Scientist: The target is a bacterial nucleotidyltransferase substrate binding protein like protein.

Target sequence: MADLEQRPLAACDLEHLSKENRRLLDQFAYRYTRLQDDMGARLMPAILRALGEEVAAMPALDRLNRLEQLGWLPSAEEWVELRRIRNEFAHDYPATAQERLERLQLAFSSARRLLEILAILDGKIQQRFPKMGQSSQGDGRGVN

Starting minibinder: QETANDVLKKVKSDLRDIYDFFSKKIKKGPFFKRIKDDDDDDDYIYYEFEDLIELFKRILARR

Predicted structure:
């Protein structure tokens, strides 16, 4: 990969971003939305049910707060902020090129954080609810 | 009523879809080409996608 130092995006590069990157950002936003929705609306309730919680009685924010309280979700407030950021990518592009760049950078940091949360949930699910059959040949030794 | 593991499988399928789409774009050098301009930020964007791809791989490789 490049050995270049990081530097701000120059205004002269915006035409390349607007043509290809707009299309790719739309496709990213669609897939990111589906991933986050499946995490928040399907996975988190399934985790809570497996922990014995009465999920049907919980509004969505209560589910987030409960998962945080139980140590499964690092921060309910962060999750809400990630959803807000996701919604910004479902709207029209910002008016200025600088604002578009800032939103792209925000999208990347948000995606990284979403994946970190998924890795946490994945690890806890594997530890707490091991799959039937446990086809791993590790003799039950923990892996990270 | 889906178990946590069943839903996690679906979530990983969503993740695999993202990975398949973006890994092909990054491999073809394409989408955020490096530009040798001192004012260009394309290399920064390309690094961000590579970092995300490695994180995708770690999650998708876990059982």

Every structure and binding outcome here is a computer prediction rather than a measurement.

What happens when binder isoleucine 35 goes to histidine?

Colleague: The variant ranks about level with the starting design, which remains the parent. Neither side chain at this loop position holds a steady contact with the target.

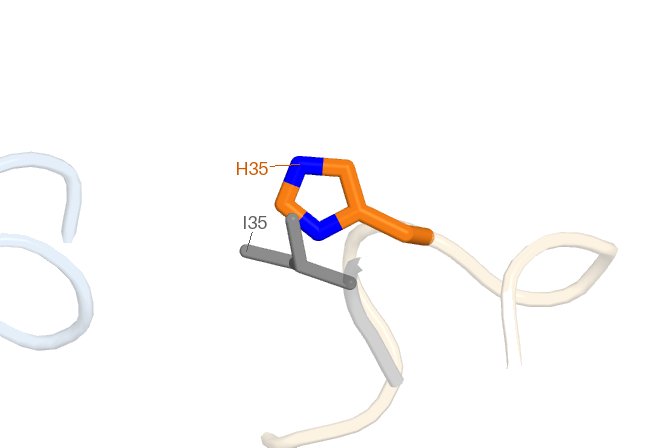
Isoleucine 35 to histidine, with the old side chain gray and the new one orange; target residues, blue in close-ups, are too distant to appear. Only one of the repeated predictions is pictured each time, with dashes for its possible hydrogen bonds; the description keeps to bonds found in a majority of the models.

Scientist: What about lysine 12 to valine, phenylalanine 22 to leucine and isoleucine 59 to valine together?

Colleague: That is a far poorer predicted binder, so the parent stays. In the parent, Lys12 forms a salt bridge with target Asp122, Phe22 rests on target Phe28, and Ile59 meets target Leu115, Leu118 and Ala119. The variant has no reliable placement. Losing a charge pair while shrinking hydrophobic side chains could explain that, but no single mutation can be blamed.

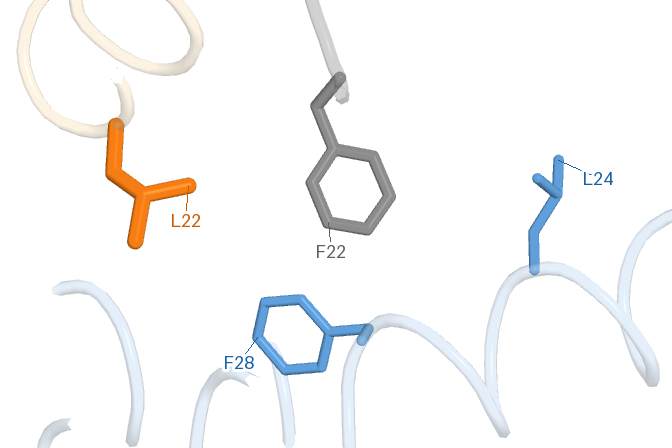
Phenylalanine 22 to leucine, overlaid on the parent's pose beside target Leu24 and Phe28.

Scientist: And aspartate 14 to glutamate, arginine 34 to glutamine and phenylalanine 49 to histidine?

Colleague: Predicted binding hardly moves, and the parent is kept. Glu14 loses the aspartate's salt bridge to target Arg34 and stays near the like-charged target Asp38. His49 lies against target Phe108 as the phenylalanine does, while binder position 34 only grazes the target either way. The pose shifts, with gains and losses elsewhere that may cancel.

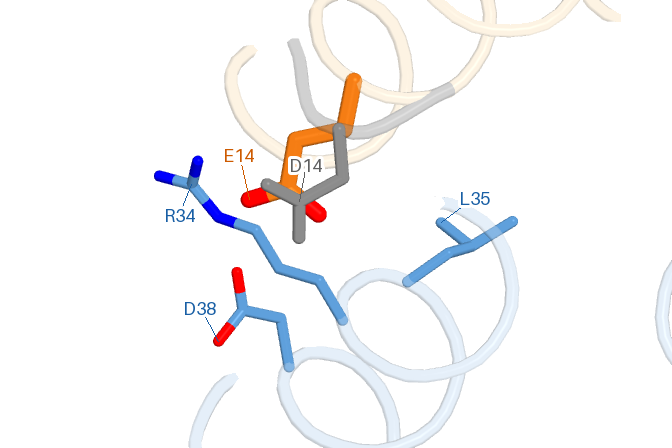
Aspartate 14 to glutamate, with target Arg34, Leu35 and Asp38.

Scientist: How does isoleucine 18 to phenylalanine fare?

Colleague: It is predicted to boost binding greatly, and it becomes the parent. On the first helix, the isoleucine touches target Arg31 and Leu35. The phenylalanine keeps these and reaches target Phe28 and Tyr32, so its ring probably fills an aromatic-lined space that isoleucine leaves partly empty. The binder also resettles, bringing its Leu15 onto target Leu118, Phe21 onto target Phe28 and Phe22 onto target Phe108, at the cost of contacts with target Met39 and Leu24.

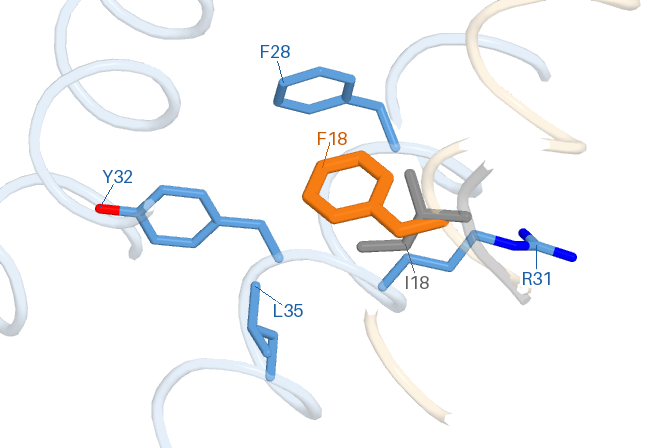
Isoleucine 18 to phenylalanine, among target Phe28, Arg31, Tyr32 and Leu35.

Scientist: What does arginine 62 to isoleucine do?

Colleague: It leaves expected affinity much the same, and isn't carried forward. The arginine makes a hydrogen bond to the backbone of target Ala119 and a salt bridge with target Asp122, whereas isoleucine makes no lasting contact. These bonds at the binder's tail seem dispensable, perhaps because water competes for them.

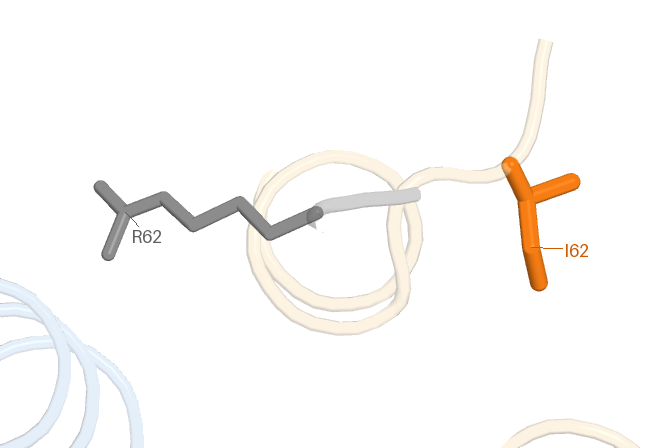
Arginine 62 to isoleucine, with the old binder overlaid on the new pose and no target residue close enough to show.

Scientist: And phenylalanine 18 to tryptophan?

Colleague: That is expected to reduce affinity, so Phe18 stays. Tryptophan keeps the same target neighbors and adds Ala111, but the contacts that binder Leu15, Phe21 and Phe22 gain with Phe18 disappear. The larger ring may prop the surrounding surfaces apart. Of the side chains tried here, phenylalanine appears to fit best.

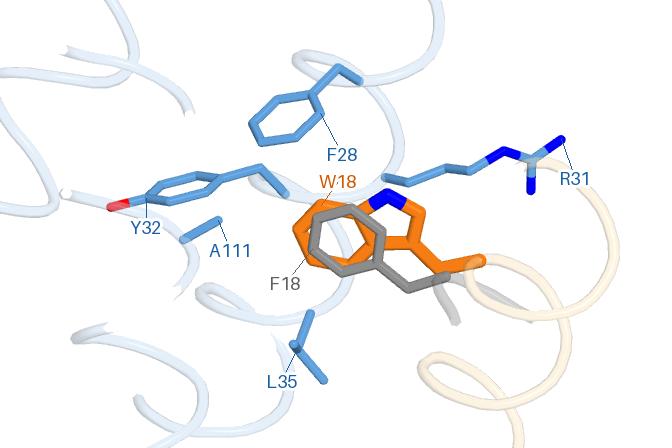
Phenylalanine 18 to tryptophan, with target Phe28, Arg31, Tyr32, Leu35 and Ala111.

Scientist: What comes of glutamine 1 to glycine, phenylalanine 22 to methionine and glutamate 48 to glutamine?

Colleague: This variant is a better predicted binder and takes over as the parent, with all three mutations. Position 1 has no stable contact before or after, and Met22 keeps the phenylalanine's partners, target Phe28 and Phe108. On the second helix, Glu48 only brushes the target, but Gln48 leans on target Phe108 and hydrogen bonds to the backbone of target Gln105. An amide can donate that bond, which a charged carboxylate cannot. Binder Ile45 also picks up target Leu101. Gln48 is a plausible contributor, but the mutations aren't tested separately.

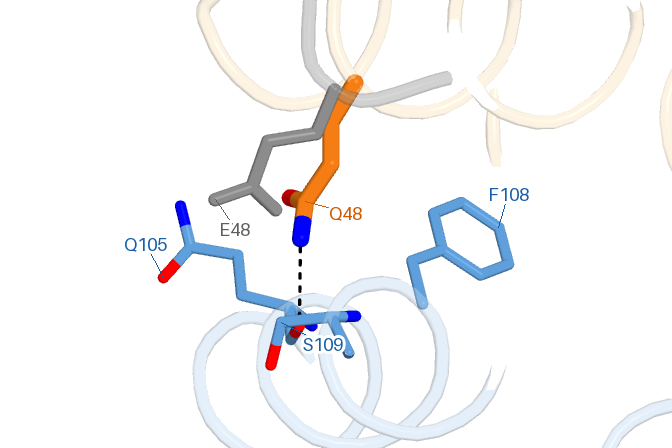
Glutamate 48 to glutamine, near target Gln105, Phe108 and Ser109.

Scientist: How about asparagine 5 to arginine, arginine 34 to alanine and arginine 63 to asparagine?

Colleague: They rank alongside the parent and aren't adopted. Arg5 keeps the hydrogen bond to the backbone of target Phe129, adds one to target Gln126 and touches target Pro130. Binder position 34 stays clear of the target and position 63 only skims it. The extra contacts bring no evident net gain.

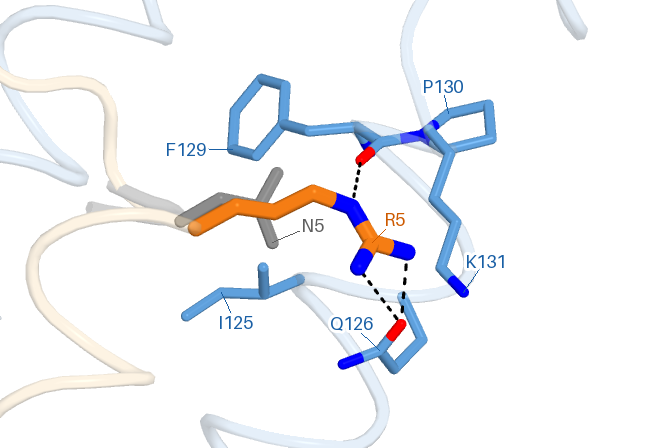
Asparagine 5 to arginine, with target Gln126, Phe129, Pro130 and Lys131.

Scientist: What about aspartate 42 to tyrosine?

Colleague: Predicted binding is essentially unchanged, as is the parent. The aspartate has no regular partner on the target, while the tyrosine reaches target Leu101. Coming from a loop, that contact may be too loose to matter.

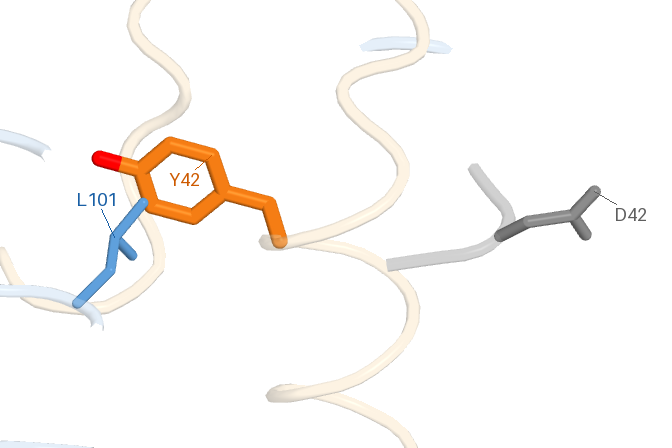
Aspartate 42 to tyrosine beside target Leu101, with the old binder overlaid on the new pose.

Scientist: And aspartate 42 to tyrosine combined with arginine 34 to alanine and arginine 63 to asparagine?

Colleague: The combination ties with the parent, which stays. Ala34 now touches target Leu17, Asn63 loses the arginine's faint contacts, and Gln48 loses its hydrogen bond. Tyr42 has no steady contact this time, supporting the idea that its hold on target Leu101 is loose.

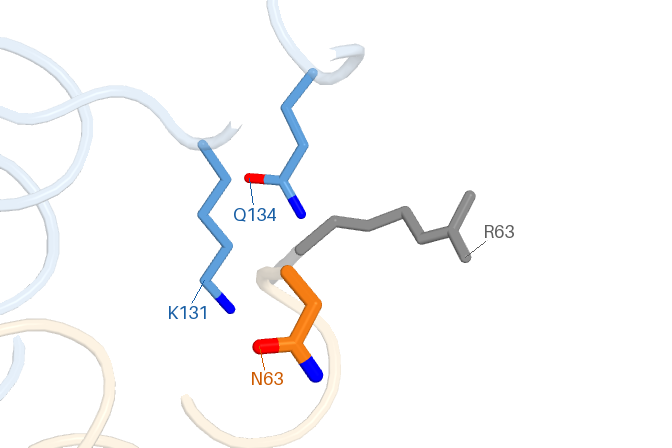
Arginine 63 to asparagine, with target Lys131 and Gln134.

Scientist: What happens with valine 7 to alanine, phenylalanine 31 to tyrosine and isoleucine 45 to leucine?

Colleague: Expected affinity holds about steady, so none is kept. Ala7 lets go of target Ala46. Tyr31 retains target Asn21 and Leu104 but loses Leu24 and Leu25. Leu45 covers the same target patch as isoleucine: Leu101, Leu104, Gln105 and Phe108. New contacts from binder Val11 and Asp14 may offset the losses.

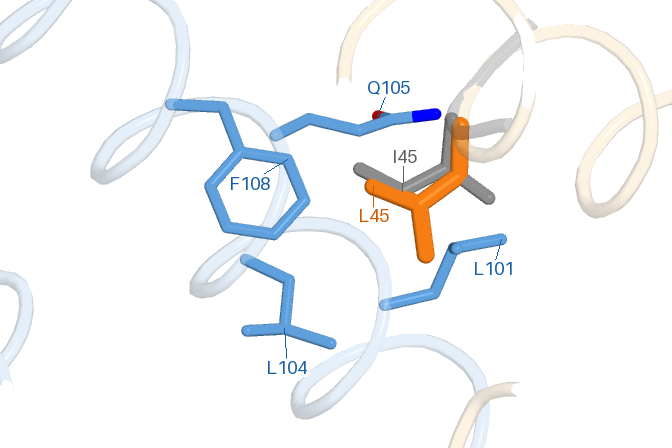
Isoleucine 45 to leucine, against target Leu101, Leu104, Gln105 and Phe108.

Scientist: And phenylalanine 31 to leucine?

Colleague: It ranks about the same, and Phe31 remains. Leucine keeps target Asn21, Leu24 and Leu25 but gives up Leu104. This loop position apparently doesn't need an aromatic ring.

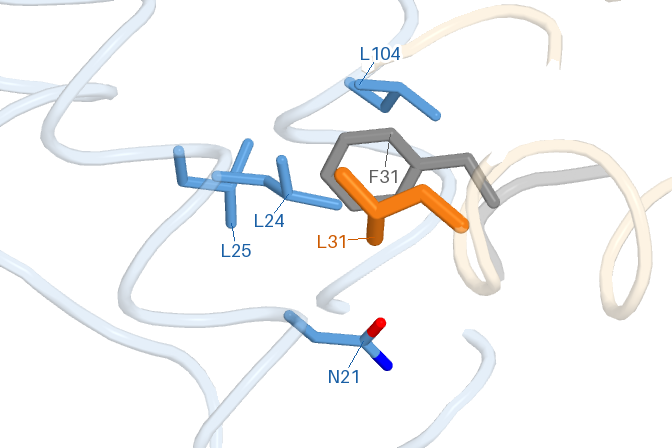
Phenylalanine 31 to leucine, with target Asn21, Leu24, Leu25 and Leu104.

Scientist: How do lysine 10 to arginine, aspartate 39 to glycine and isoleucine 45 to leucine do?

Colleague: They make a comparable predicted binder, leaving the parent in place. Arg10 loses the lysine's salt bridge with target Asp38 and sits near the positive target Arg42. Binder position 39 has no firm contact either way, and Leu45 again matches isoleucine's contacts. The charge pairing looks less favorable, and the contacts don't explain why it costs so little.

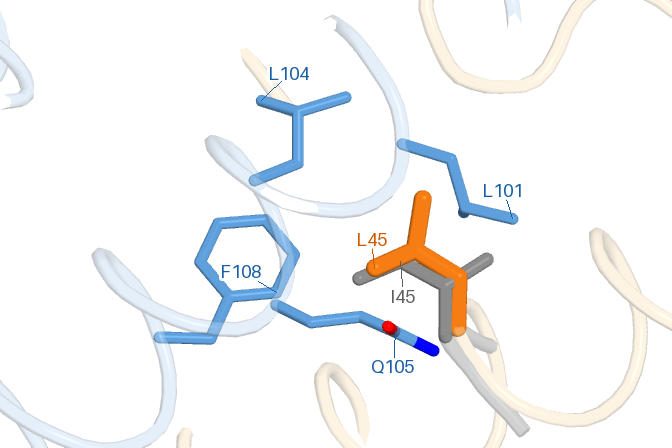
Isoleucine 45 to leucine in this variant, with target Leu101, Leu104, Gln105 and Phe108.

Scientist: What about tyrosine 44 to phenylalanine?

Colleague: No real change in binding is predicted, and the tyrosine stays. Either ring only grazes target Gln105, so the hydroxyl seems to do little at the interface.

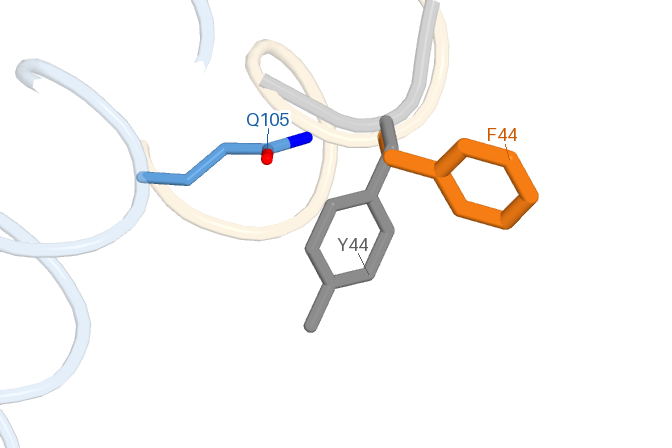
Tyrosine 44 to phenylalanine, near target Gln105.

Scientist: And valine 7 to alanine by itself?

Colleague: It ranks level with the parent and is set aside. Alanine still meets target Arg42 and Leu43 but falls short of Ala46. Binder Val11 gains target Met39 and binder Asp14 gains target Leu35, so the helix may settle slightly to compensate.

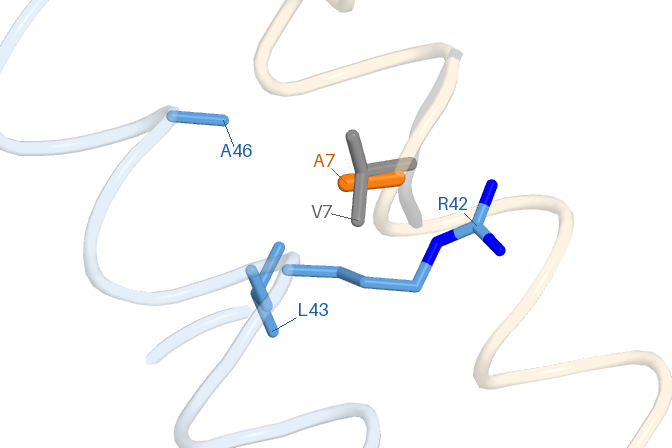
Valine 7 to alanine, with target Arg42, Leu43 and Ala46.

Scientist: What does lysine 25 to aspartate do?

Colleague: Expected affinity is about the same, so the parent stands. Both side chains make only glancing contact with target Leu24, which probably explains why reversing the charge matters so little.

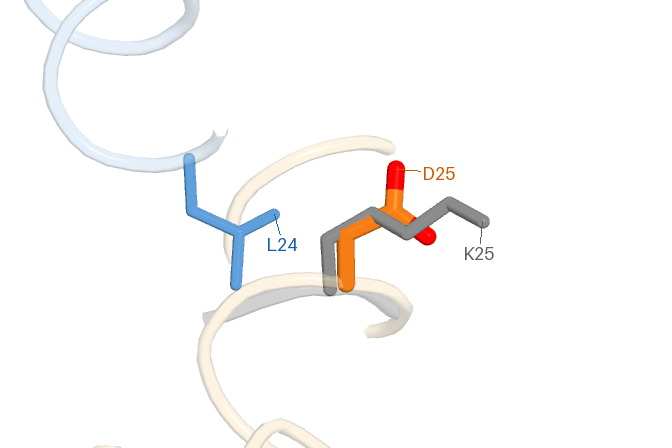
Lysine 25 to aspartate, near target Leu24.

Scientist: How does asparagine 5 to arginine fare alone?

Colleague: It neither boosts nor diminishes predicted binding appreciably, and Asn5 stays. Arginine keeps the bond to target Phe129 and adds the one to target Gln126. However, it puts a positive charge beside target Lys131, and binder Ala4 loses target Ile125. These effects may balance.

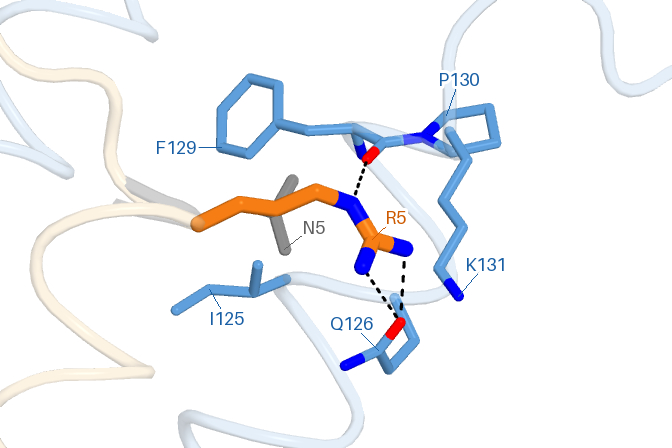
Asparagine 5 to arginine alone, with target Ile125, Gln126, Phe129 and Lys131.

Scientist: And lysine 9 to aspartate?

Colleague: The variant ranks much like the parent and doesn't replace it. Lysine hardly touches target Lys131, while aspartate forms a salt bridge with it. That pair may be worth little in water, and binder Val11 and Leu15 lose contact with target Leu43 and Leu115.

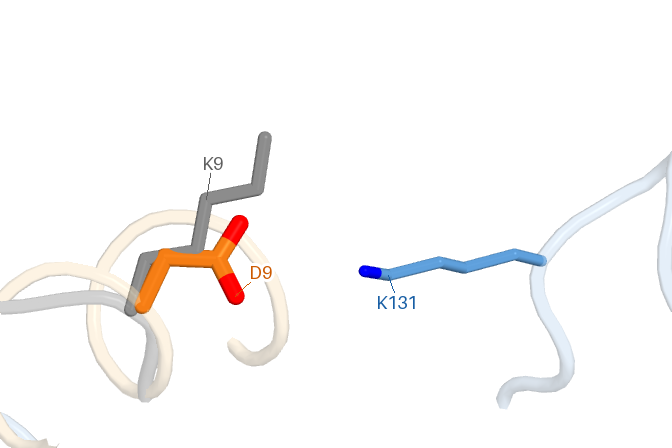
Lysine 9 to aspartate, with target Lys131.

Scientist: Which design comes out best overall?

Colleague: The one carrying isoleucine 18 to phenylalanine, glutamine 1 to glycine, phenylalanine 22 to methionine and glutamate 48 to glutamine. It is a far better predicted binder than the start, with a confidently modelled interface.

Final sequence: GETANDVLKKVKSDLRDFYDFMSKKIKKGPFFKRIKDDDDDDDYIYYQFEDLIELFKRILARR

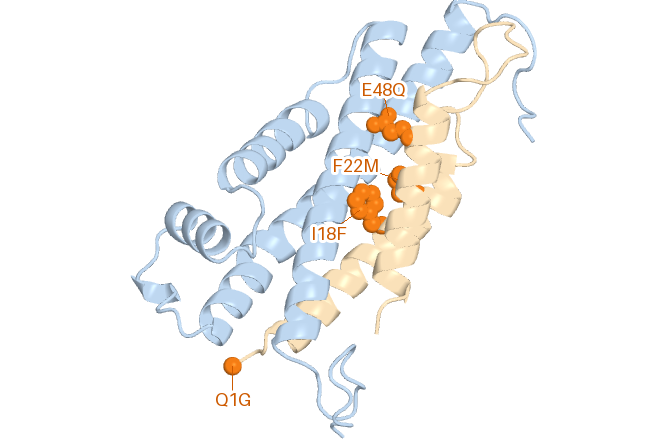
The final complex, with the target pale blue, the binder pale orange and the side chains that differ from the start as orange spheres.

Scientist: So what does this target want from a binder?

Colleague: The predictions favor well-fitted hydrophobic side chains along both binder helices. The clearest preference is phenylalanine at 18, against target Phe28, Arg31, Tyr32 and Leu35, where isoleucine seems too small and tryptophan too bulky. Binder Phe21 and Met22 also cover target Phe28. Met22, Ile45, Phe49 and Leu52 surround target Phe108, joined by the neutral amide of Gln48. Binder Leu8, Val11, Leu15, Leu55, Phe56 and Ile59 line the patch formed by target Leu43, Leu115 and Leu118. Many of these positions are untested, so their roles rest on modelled contacts.

Charged partners complete the interface, with binder Lys12 facing target Asp122 and binder Asp17 facing target Arg31 and Arg34. The predictions argue against removing the Lys12 charge while also trimming positions 22 and 59. Positions 7, 31 and 45 tolerate modest swaps, and the extra loop contacts, hydrogen bonds and salt bridge tried around the edges offer little predicted gain.